# Mutating a nanobody against YqfC

The target is the putative sporulation protein YqfC, from Eubacteriales.

Target sequence: MLVFNMIRENISDNLKLPKEILLGASVLHVTGQYEIYIENYKNIIEYTDTLIKLQGKTCKMYITGKNLHIEYFNNEDMKIKGRFKNIEFV

Starting nanobody, numbered sequentially along the chain: EVQLQASGGGFVQPGGSLRLSCAASGYTGSIAVVGWFRQAPGKEREFVSAIAMRGVALTYYADSVKGRFTISRDNSKNTVYLQMNSLRAEDTATYYCAPLKRWNLRNFEPEDDYWGQGTQVTVSS

Modelled complex:
């Protein structure tokens, strides 16, 4: 684990890649108040039409709003739609 | 390489119930979603139900089975289940389970040619 983290950081610096992707940080792309595209999340903790809780490597993300749903996801990314009110990093 | 094997099929009268099992062997850590599919003779394989394998067990059902079928999982046994109630003649098919590429409400697509052994379900009086 430690050696892997050291290698990932070194590669990021040498290849000029976004460090947040290589270090496991989540990336959120928000379009208006109706779409969030998320890269590099770990797990879905809770899912309702008013609250979606996600586990990232460095923090949790609590998304609140109305008519929330996850349109798609795989192990690496997801797309959430609805009417967003708040995004809280915990 | 992951192999999913479906089992639990059989003969049942209309209105009856069956529970199918989908057992995983091999490495399962990368599977995000498992889906059930079915194929009747002379018809194309169609989607039945899907379940998320990590975190909260999100579920989704084709309209033709919603309210009658229940998908579930037991991660301690690396197994997904499909409880089929109120069975009808049109549910007669070979049932398959497979890992899906992603959770996608527009299209639940199998990851590749990873079809488990099918299990025959026959509903007839």
């Amino acid at each position: 684990m430690l050696v892997f983290n050291m290698i990932r950081e070194n590669i990021s610096d040498n290849l000029k890649l976004p460090k947040e992707i290589l270090l496991g940080a989540s990336v959120l792309h928000v379009t208006g108040q109706y779409e969030i595209y998320i890269e590099n999340y770990k797990n879905i903790i809770e899912y309702t039409d008013t609250l979606i809780k996600l586990q990232g490597k460095t923090c949790k993300m609590y998304i609140t709003g109305k008519n929330l749903h996850i349109e798609y996801f795989n192990n690496e990314d997801m797309k959430i739609k609805g009417r967003f009110k708040n995004i809280e990093f915990v | 390489e992951v192999q999913l094997q479906a089992s639990g099929g059989g003969f049942v009268q209309p209105g009856g119930s069956l529970r199918l099992s989908c057992a995983a062997s091999g490495y399962t850590g990368s599977i995000a979603v498992v889906g059930w599919f079915r194929q009747a003779p002379g018809k194309e394989r169609e989607f039945v139900s899907a379940i998320a394998m990590r975190g909260v067990a999100l579920t989704y059902y084709a309209d033709s089975v919603k309210g009658r079928f229940t998908i579930s999982r037991d991660n301690s046994k690396n197994t997904v289940y499909l409880q089929m109630n109120s069975l009808r003649a049109e549910d007669t098919a070979t049932y398959y389970c497979a890992p899906l590429k992603r959770w996608n409400l527009r299209n639940f697509e199998p990851e590749d040619d990873y079809w488990g052994q099918g299990t025959q379900v026959t509903v007839s009086s």

All structures and binding changes here are computed predictions, not measurements.

1. What does L105I+R106D do in CDR3? The binder's Leu105 packs against the target's Glu71 and shares a backbone hydrogen bond with it. Arg106 forms a salt bridge to the same glutamate, but also sits near the target's like-charged Lys81. Result: Predicted affinity decreases, and the starting design remains the incumbent. The variant has no reliable pose. Aspartate may repel Glu71, though isoleucine could share the blame.

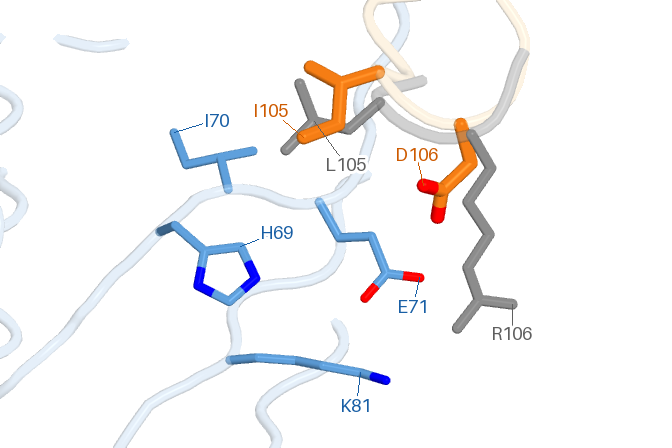
L105I+R106D overlaid on the incumbent's pose near the target's Glu71 and Lys81, with old side chains gray, new ones orange and target residues blue. The close-ups each come from a single predicted structure, whose polar contacts are dashed; the description keeps to bonds found in a majority of the models.

2. How does A52L fare in CDR2? The binder's small Ala52 rests against the ring of the target's Phe73. Result: Predicted affinity drops, and the model cannot place the binder with confidence. Leucine is also hydrophobic, so the likely trouble is its extra bulk.

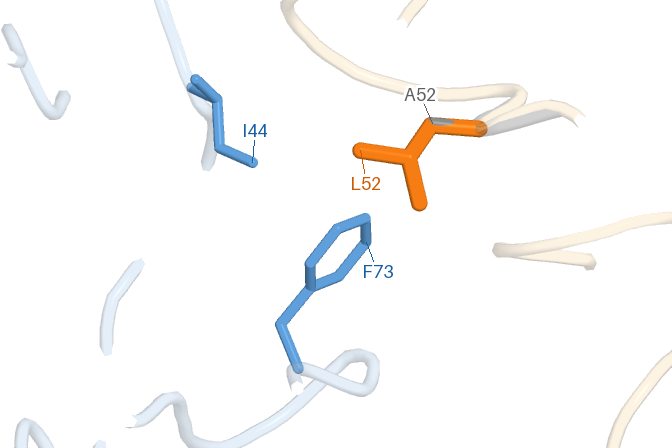
A52L overlaid on the incumbent's pose, beside the target's Ile44 and Phe73.

3. What comes of L58V+W103T? In CDR2, Leu58 packs against the target's Ile44 and Tyr47. In CDR3, Trp103 lies against the target's Phe73, and their backbones hydrogen-bond. Result: The pair decreases predicted affinity and leaves the pose uncertain. Both replacements are smaller and probably cover less hydrophobic surface, but their effects cannot be separated.

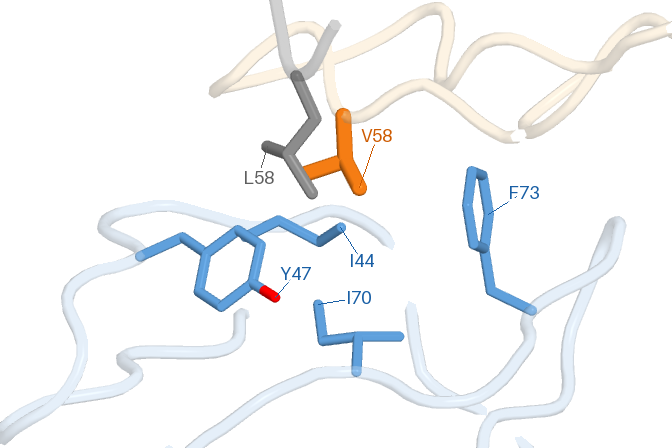
L58V with the target's Ile44, Tyr47, Ile70 and Phe73.

4. Does S30N matter in CDR1? The binder's Ser30 makes a backbone hydrogen bond to the target's Asn75. Result: Predicted affinity is about the same, so the incumbent stays. Asn30 makes the same bond, as one might expect of a contact that uses the main chain.

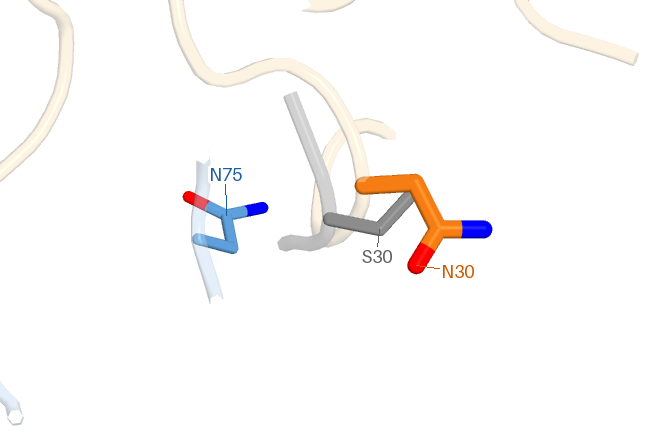
S30N beside the target's Asn75.

5. What about the charge reversal E109K? The binder's Glu109, in CDR3, has no consistent contact with the target. Result: Predicted affinity is essentially unchanged, and the mutation is not kept. Lys109 makes no lasting contact either, which probably explains the indifference. Elsewhere, the binder's Arg54 gains a hydrogen bond to the backbone of the target's Asn75, without evident benefit.

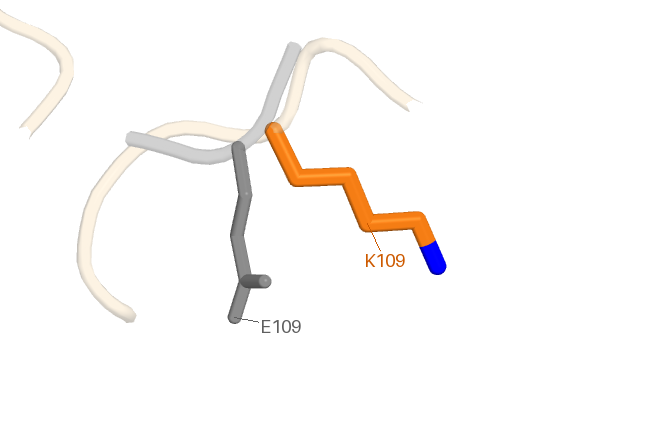
E109K, with no target residue close enough to be drawn.

6. How does L58F compare with the incumbent? It puts an aromatic ring where the binder's leucine meets the target's Ile44 and Tyr47. Result: Predicted affinity decreases, with no trustworthy pose. A broad, rigid ring may fit this patch less well than leucine's branched tip, suggesting that shape matters as well as hydrophobicity.

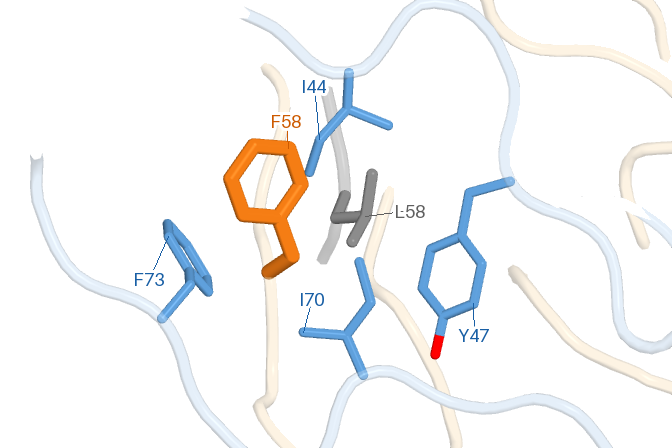
L58F among the target's Ile44, Tyr47, Ile70 and Phe73.

7. And L58M? This trades the same leucine, lying against the target's Ile44 and Tyr47, for a flexible, unbranched chain of similar volume. Result: Again predicted affinity falls and the binder's placement is unclear. Smaller, larger and similar-sized replacements have now all lost, although valine came with a second mutation. The patch seems to prefer leucine's particular shape.

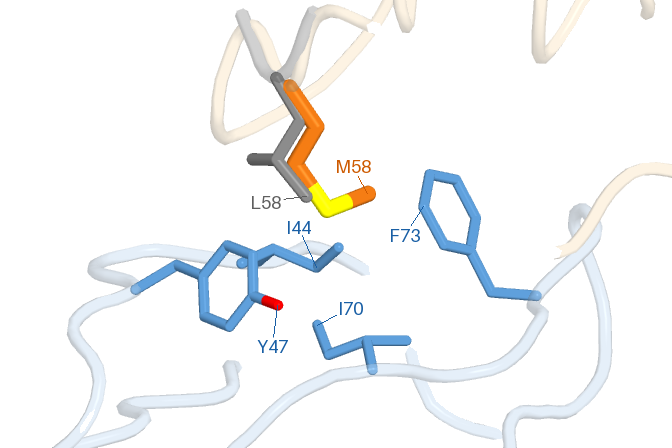
L58M overlaid on the incumbent's pose, near the target's Ile44 and Tyr47.

8. What happens with W103F+R106D? The binder's Trp103 packs on the target's Phe73 and bonds to its backbone, while Arg106 pairs with the target's Glu71. Result: Predicted affinity goes down, and no dependable pose emerges. Phenylalanine offers a smaller ring, and aspartate brings negative charge toward a glutamate. Either could be responsible.

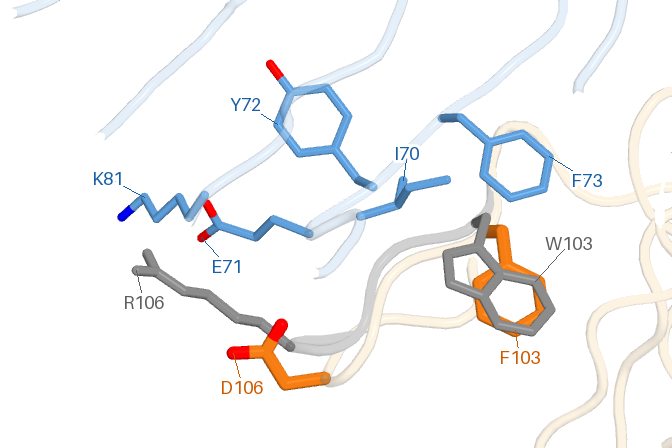
W103F+R106D with the target's Ile70, Glu71, Tyr72, Phe73 and Lys81.

9. What is the effect of V56S in CDR2? The binder's Val56 hydrogen-bonds backbone to backbone with the target's Ile44 and packs against Ile45. Result: A decrease in predicted affinity, with the pose in doubt. Serine could still make the backbone bond, but it probably lacks valine's hydrophobic contact and its preference for an extended, strand-like shape.

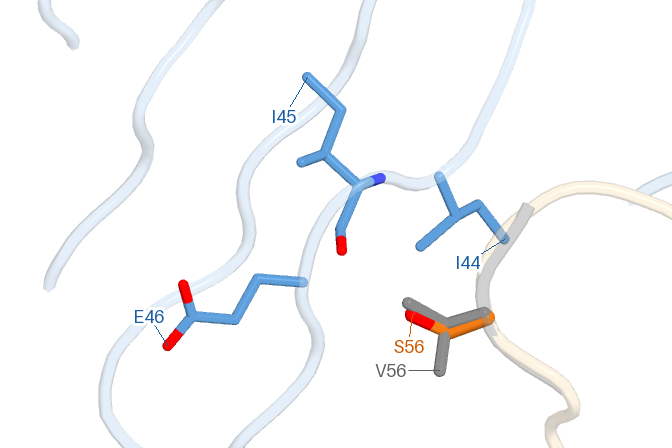
V56S overlaid on the incumbent's pose, along the target's Ile44, Ile45 and Glu46.

10. Where does A32R+L105I lead? Ala32 in CDR1 touches the target's Asn74, and Leu105 has both packing and a backbone bond with the target's Glu71. Result: Predicted affinity decreases, and the model settles on no convincing arrangement. Arginine may crowd a spot that suits alanine, or isoleucine may disturb CDR3. Neither is tested alone.

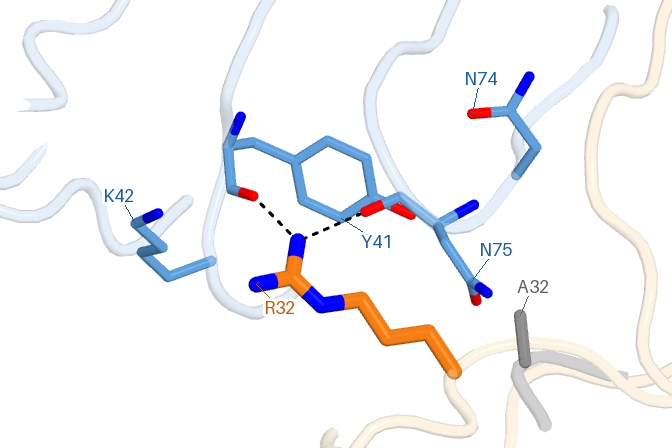
A32R near the target's Tyr41, Lys42, Asn74 and Asn75.

11. How does CDR2 respond to R54L+V56G? The binder's Arg54 hydrogen-bonds to the target's Asn75, while Val56 bonds to the backbone of the target's Ile44 and leans on Ile45. Result: Predicted affinity is lower and the pose is unresolved. Leucine's side chain cannot hydrogen-bond, and glycine has none to pack, so both may contribute.

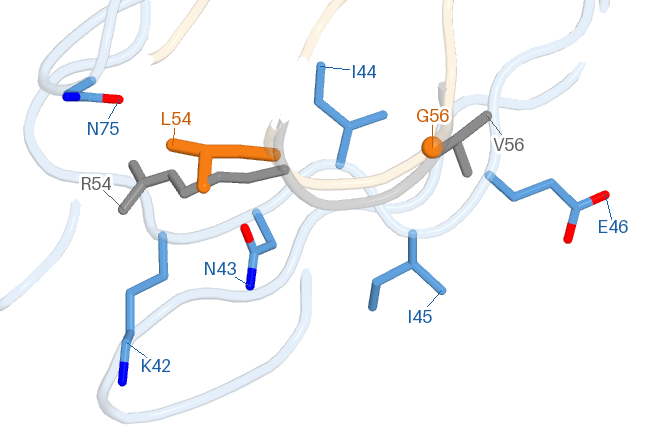
R54L+V56G overlaid on the incumbent's pose, near the target's Ile44, Ile45 and Asn75.

12. What does R54L+K101H bring? Arg54 has its hydrogen bond to the target's Asn75, whereas Lys101 in CDR3 only grazes the target's Asn74. Result: Predicted affinity decreases, again without a credible pose. R54L appears in both this trial and the previous one, which casts suspicion on losing arginine's polar tip, though histidine is not cleared.

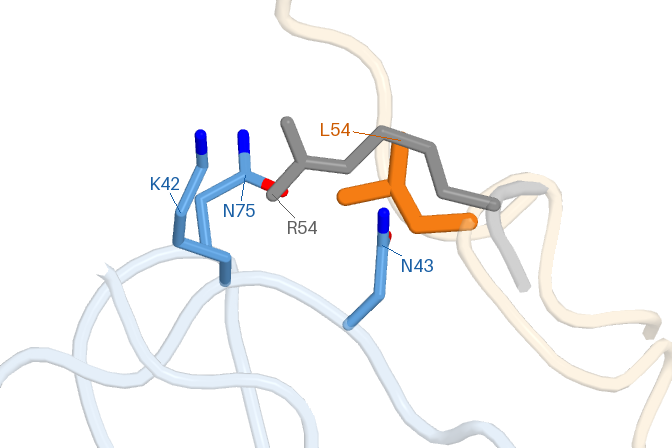
R54L overlaid on the incumbent's pose, near the target's Lys42, Asn43 and Asn75.

13. What does W103M do by itself? Methionine replaces the binder's tryptophan, which packs against the target's Phe73 and pairs with its backbone. Result: The swap lowers predicted affinity and leaves the binding mode uncertain. This isolates position 103 and agrees with the threonine and phenylalanine variants: tryptophan's broad ring system likely supplies packing that smaller side chains cannot.

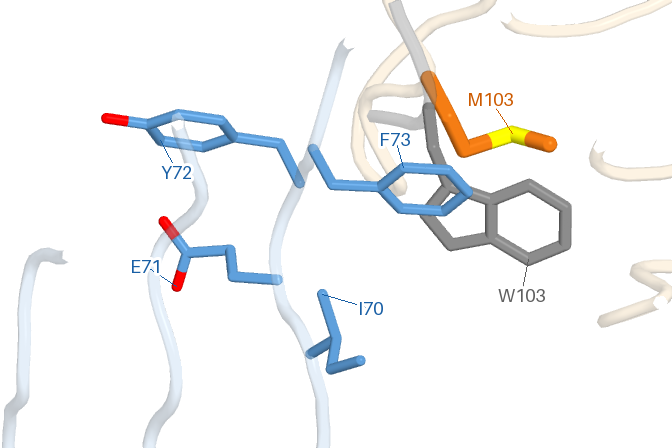
W103M with the target's Ile70, Glu71, Tyr72 and Phe73.

14. How does S30N+R102E turn out? Ser30 has its backbone bond to the target's Asn75, and Arg102 in CDR3 packs against the target's Asn74. Result: Predicted affinity increases, and both mutations enter the new incumbent. Asn30 keeps the backbone bond. Glu102 keeps the packing and adds a hydrogen bond to Asn74, a natural partner for a carboxylate. Since S30N alone changed little, R102E is the likelier source of the gain.

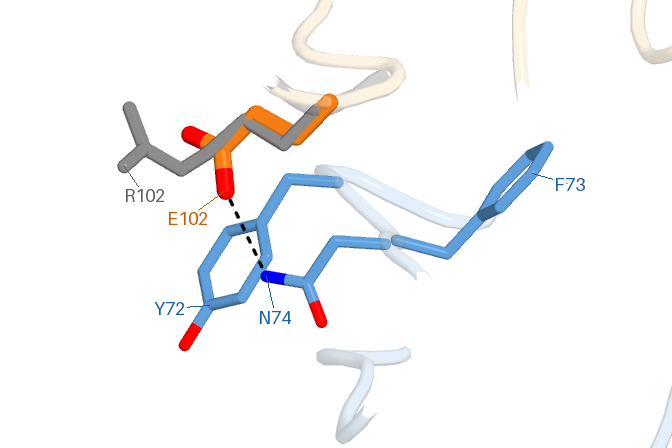
R102E beside the target's Tyr72, Phe73 and Asn74.

15. What follows from adding N104R? The binder's Asn104, in CDR3, packs against the target's Tyr72. Result: Predicted affinity increases, and N104R is carried forward. Arg104 also packs on Tyr72, and its long chain and flat, charged tip may suit an aromatic ring better. The contacts do not fully explain the gain, because others disappear: the binder's Val33 stops packing on the target's Phe73, and the target's Glu71 loses both Leu105's packing and Arg106's salt bridge.

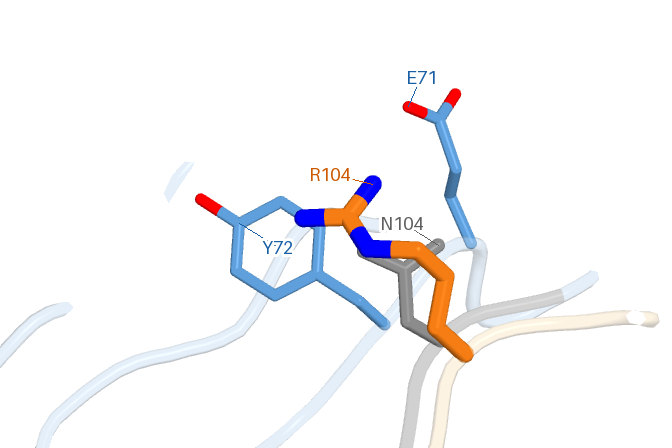
N104R with the target's Glu71 and Tyr72.

16. What does L105P do in this setting? In the incumbent, the binder's Leu105 now only brushes the target's Ile70 and Glu71. Result: Predicted affinity increases greatly, and the variant becomes the incumbent. Pro105 touches those residues just as lightly, and the binder's Ala32 loses its packing on the target's Asn74, so these contacts do not account for the gain. Proline may instead stiffen CDR3 in a shape suited to binding, which the isoleucine tried earlier would not do in the same way.

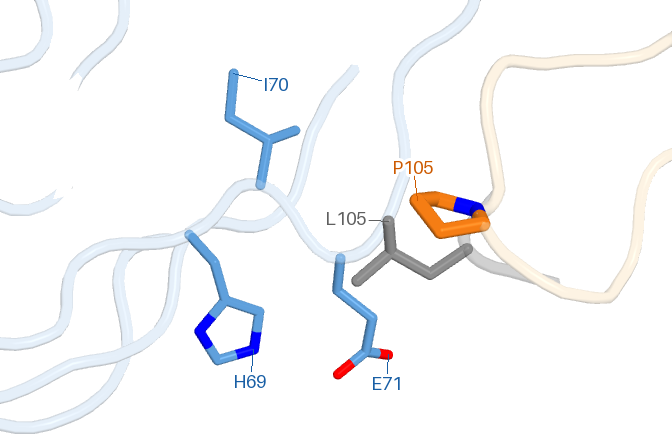
L105P near the target's His69, Ile70 and Glu71.

The best design overall carries S30N+R102E+N104R+L105P. Its predicted affinity is far above that of the start, and its interface is modelled with confidence.

Final sequence: EVQLQASGGGFVQPGGSLRLSCAASGYTGNIAVVGWFRQAPGKEREFVSAIAMRGVALTYYADSVKGRFTISRDNSKNTVYLQMNSLRAEDTATYYCAPLKEWRPRNFEPEDDYWGQGTQVTVSS

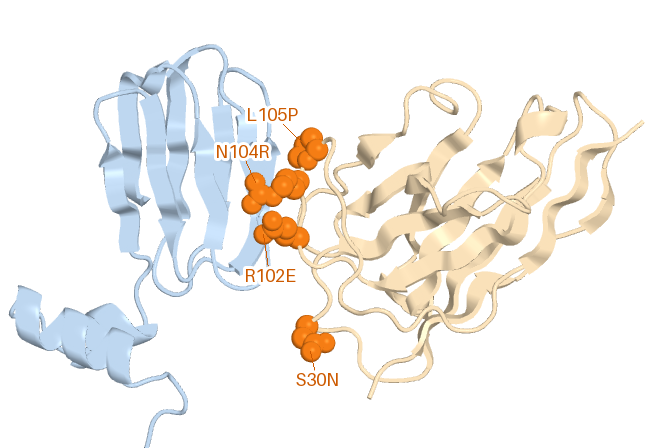
The final complex, with the target pale blue, the binder pale orange and side chains that differ from the start as orange spheres.

The predictions favor a binder that makes backbone hydrogen bonds to two target strands, through Val56 to the target's Ile44 and Trp103 to the target's Phe73. That phenylalanine is the hydrophobic center, covered in the final model by the binder's Val33, Ala52, Leu58 and Trp103. The preferred side chains are small at 52, valine at 56 against the target's Ile44 and Ile45, leucine at 58 against its Tyr47, and tryptophan at 103.

Around this core, the predictions favor polar partners. The binder's Glu102 hydrogen-bonds to the target's Asn74 and packs on Tyr72, while Arg54 and the backbone of residue 30 reach the target's Asn75. The binder's Arg104 lies on Tyr72 and, in the final model, forms a salt bridge with the target's Glu71. Next to it, proline is favored at 105, apparently for loop shape.

The changes to avoid are extra bulk at binder position 52, serine at 56, and the replacements tried for Leu58 and Trp103. A32R, R54L, V56G, K101H, L105I and R106D are also suspect, but each lowers predicted affinity only in trials with a second mutation, so their individual costs are unknown.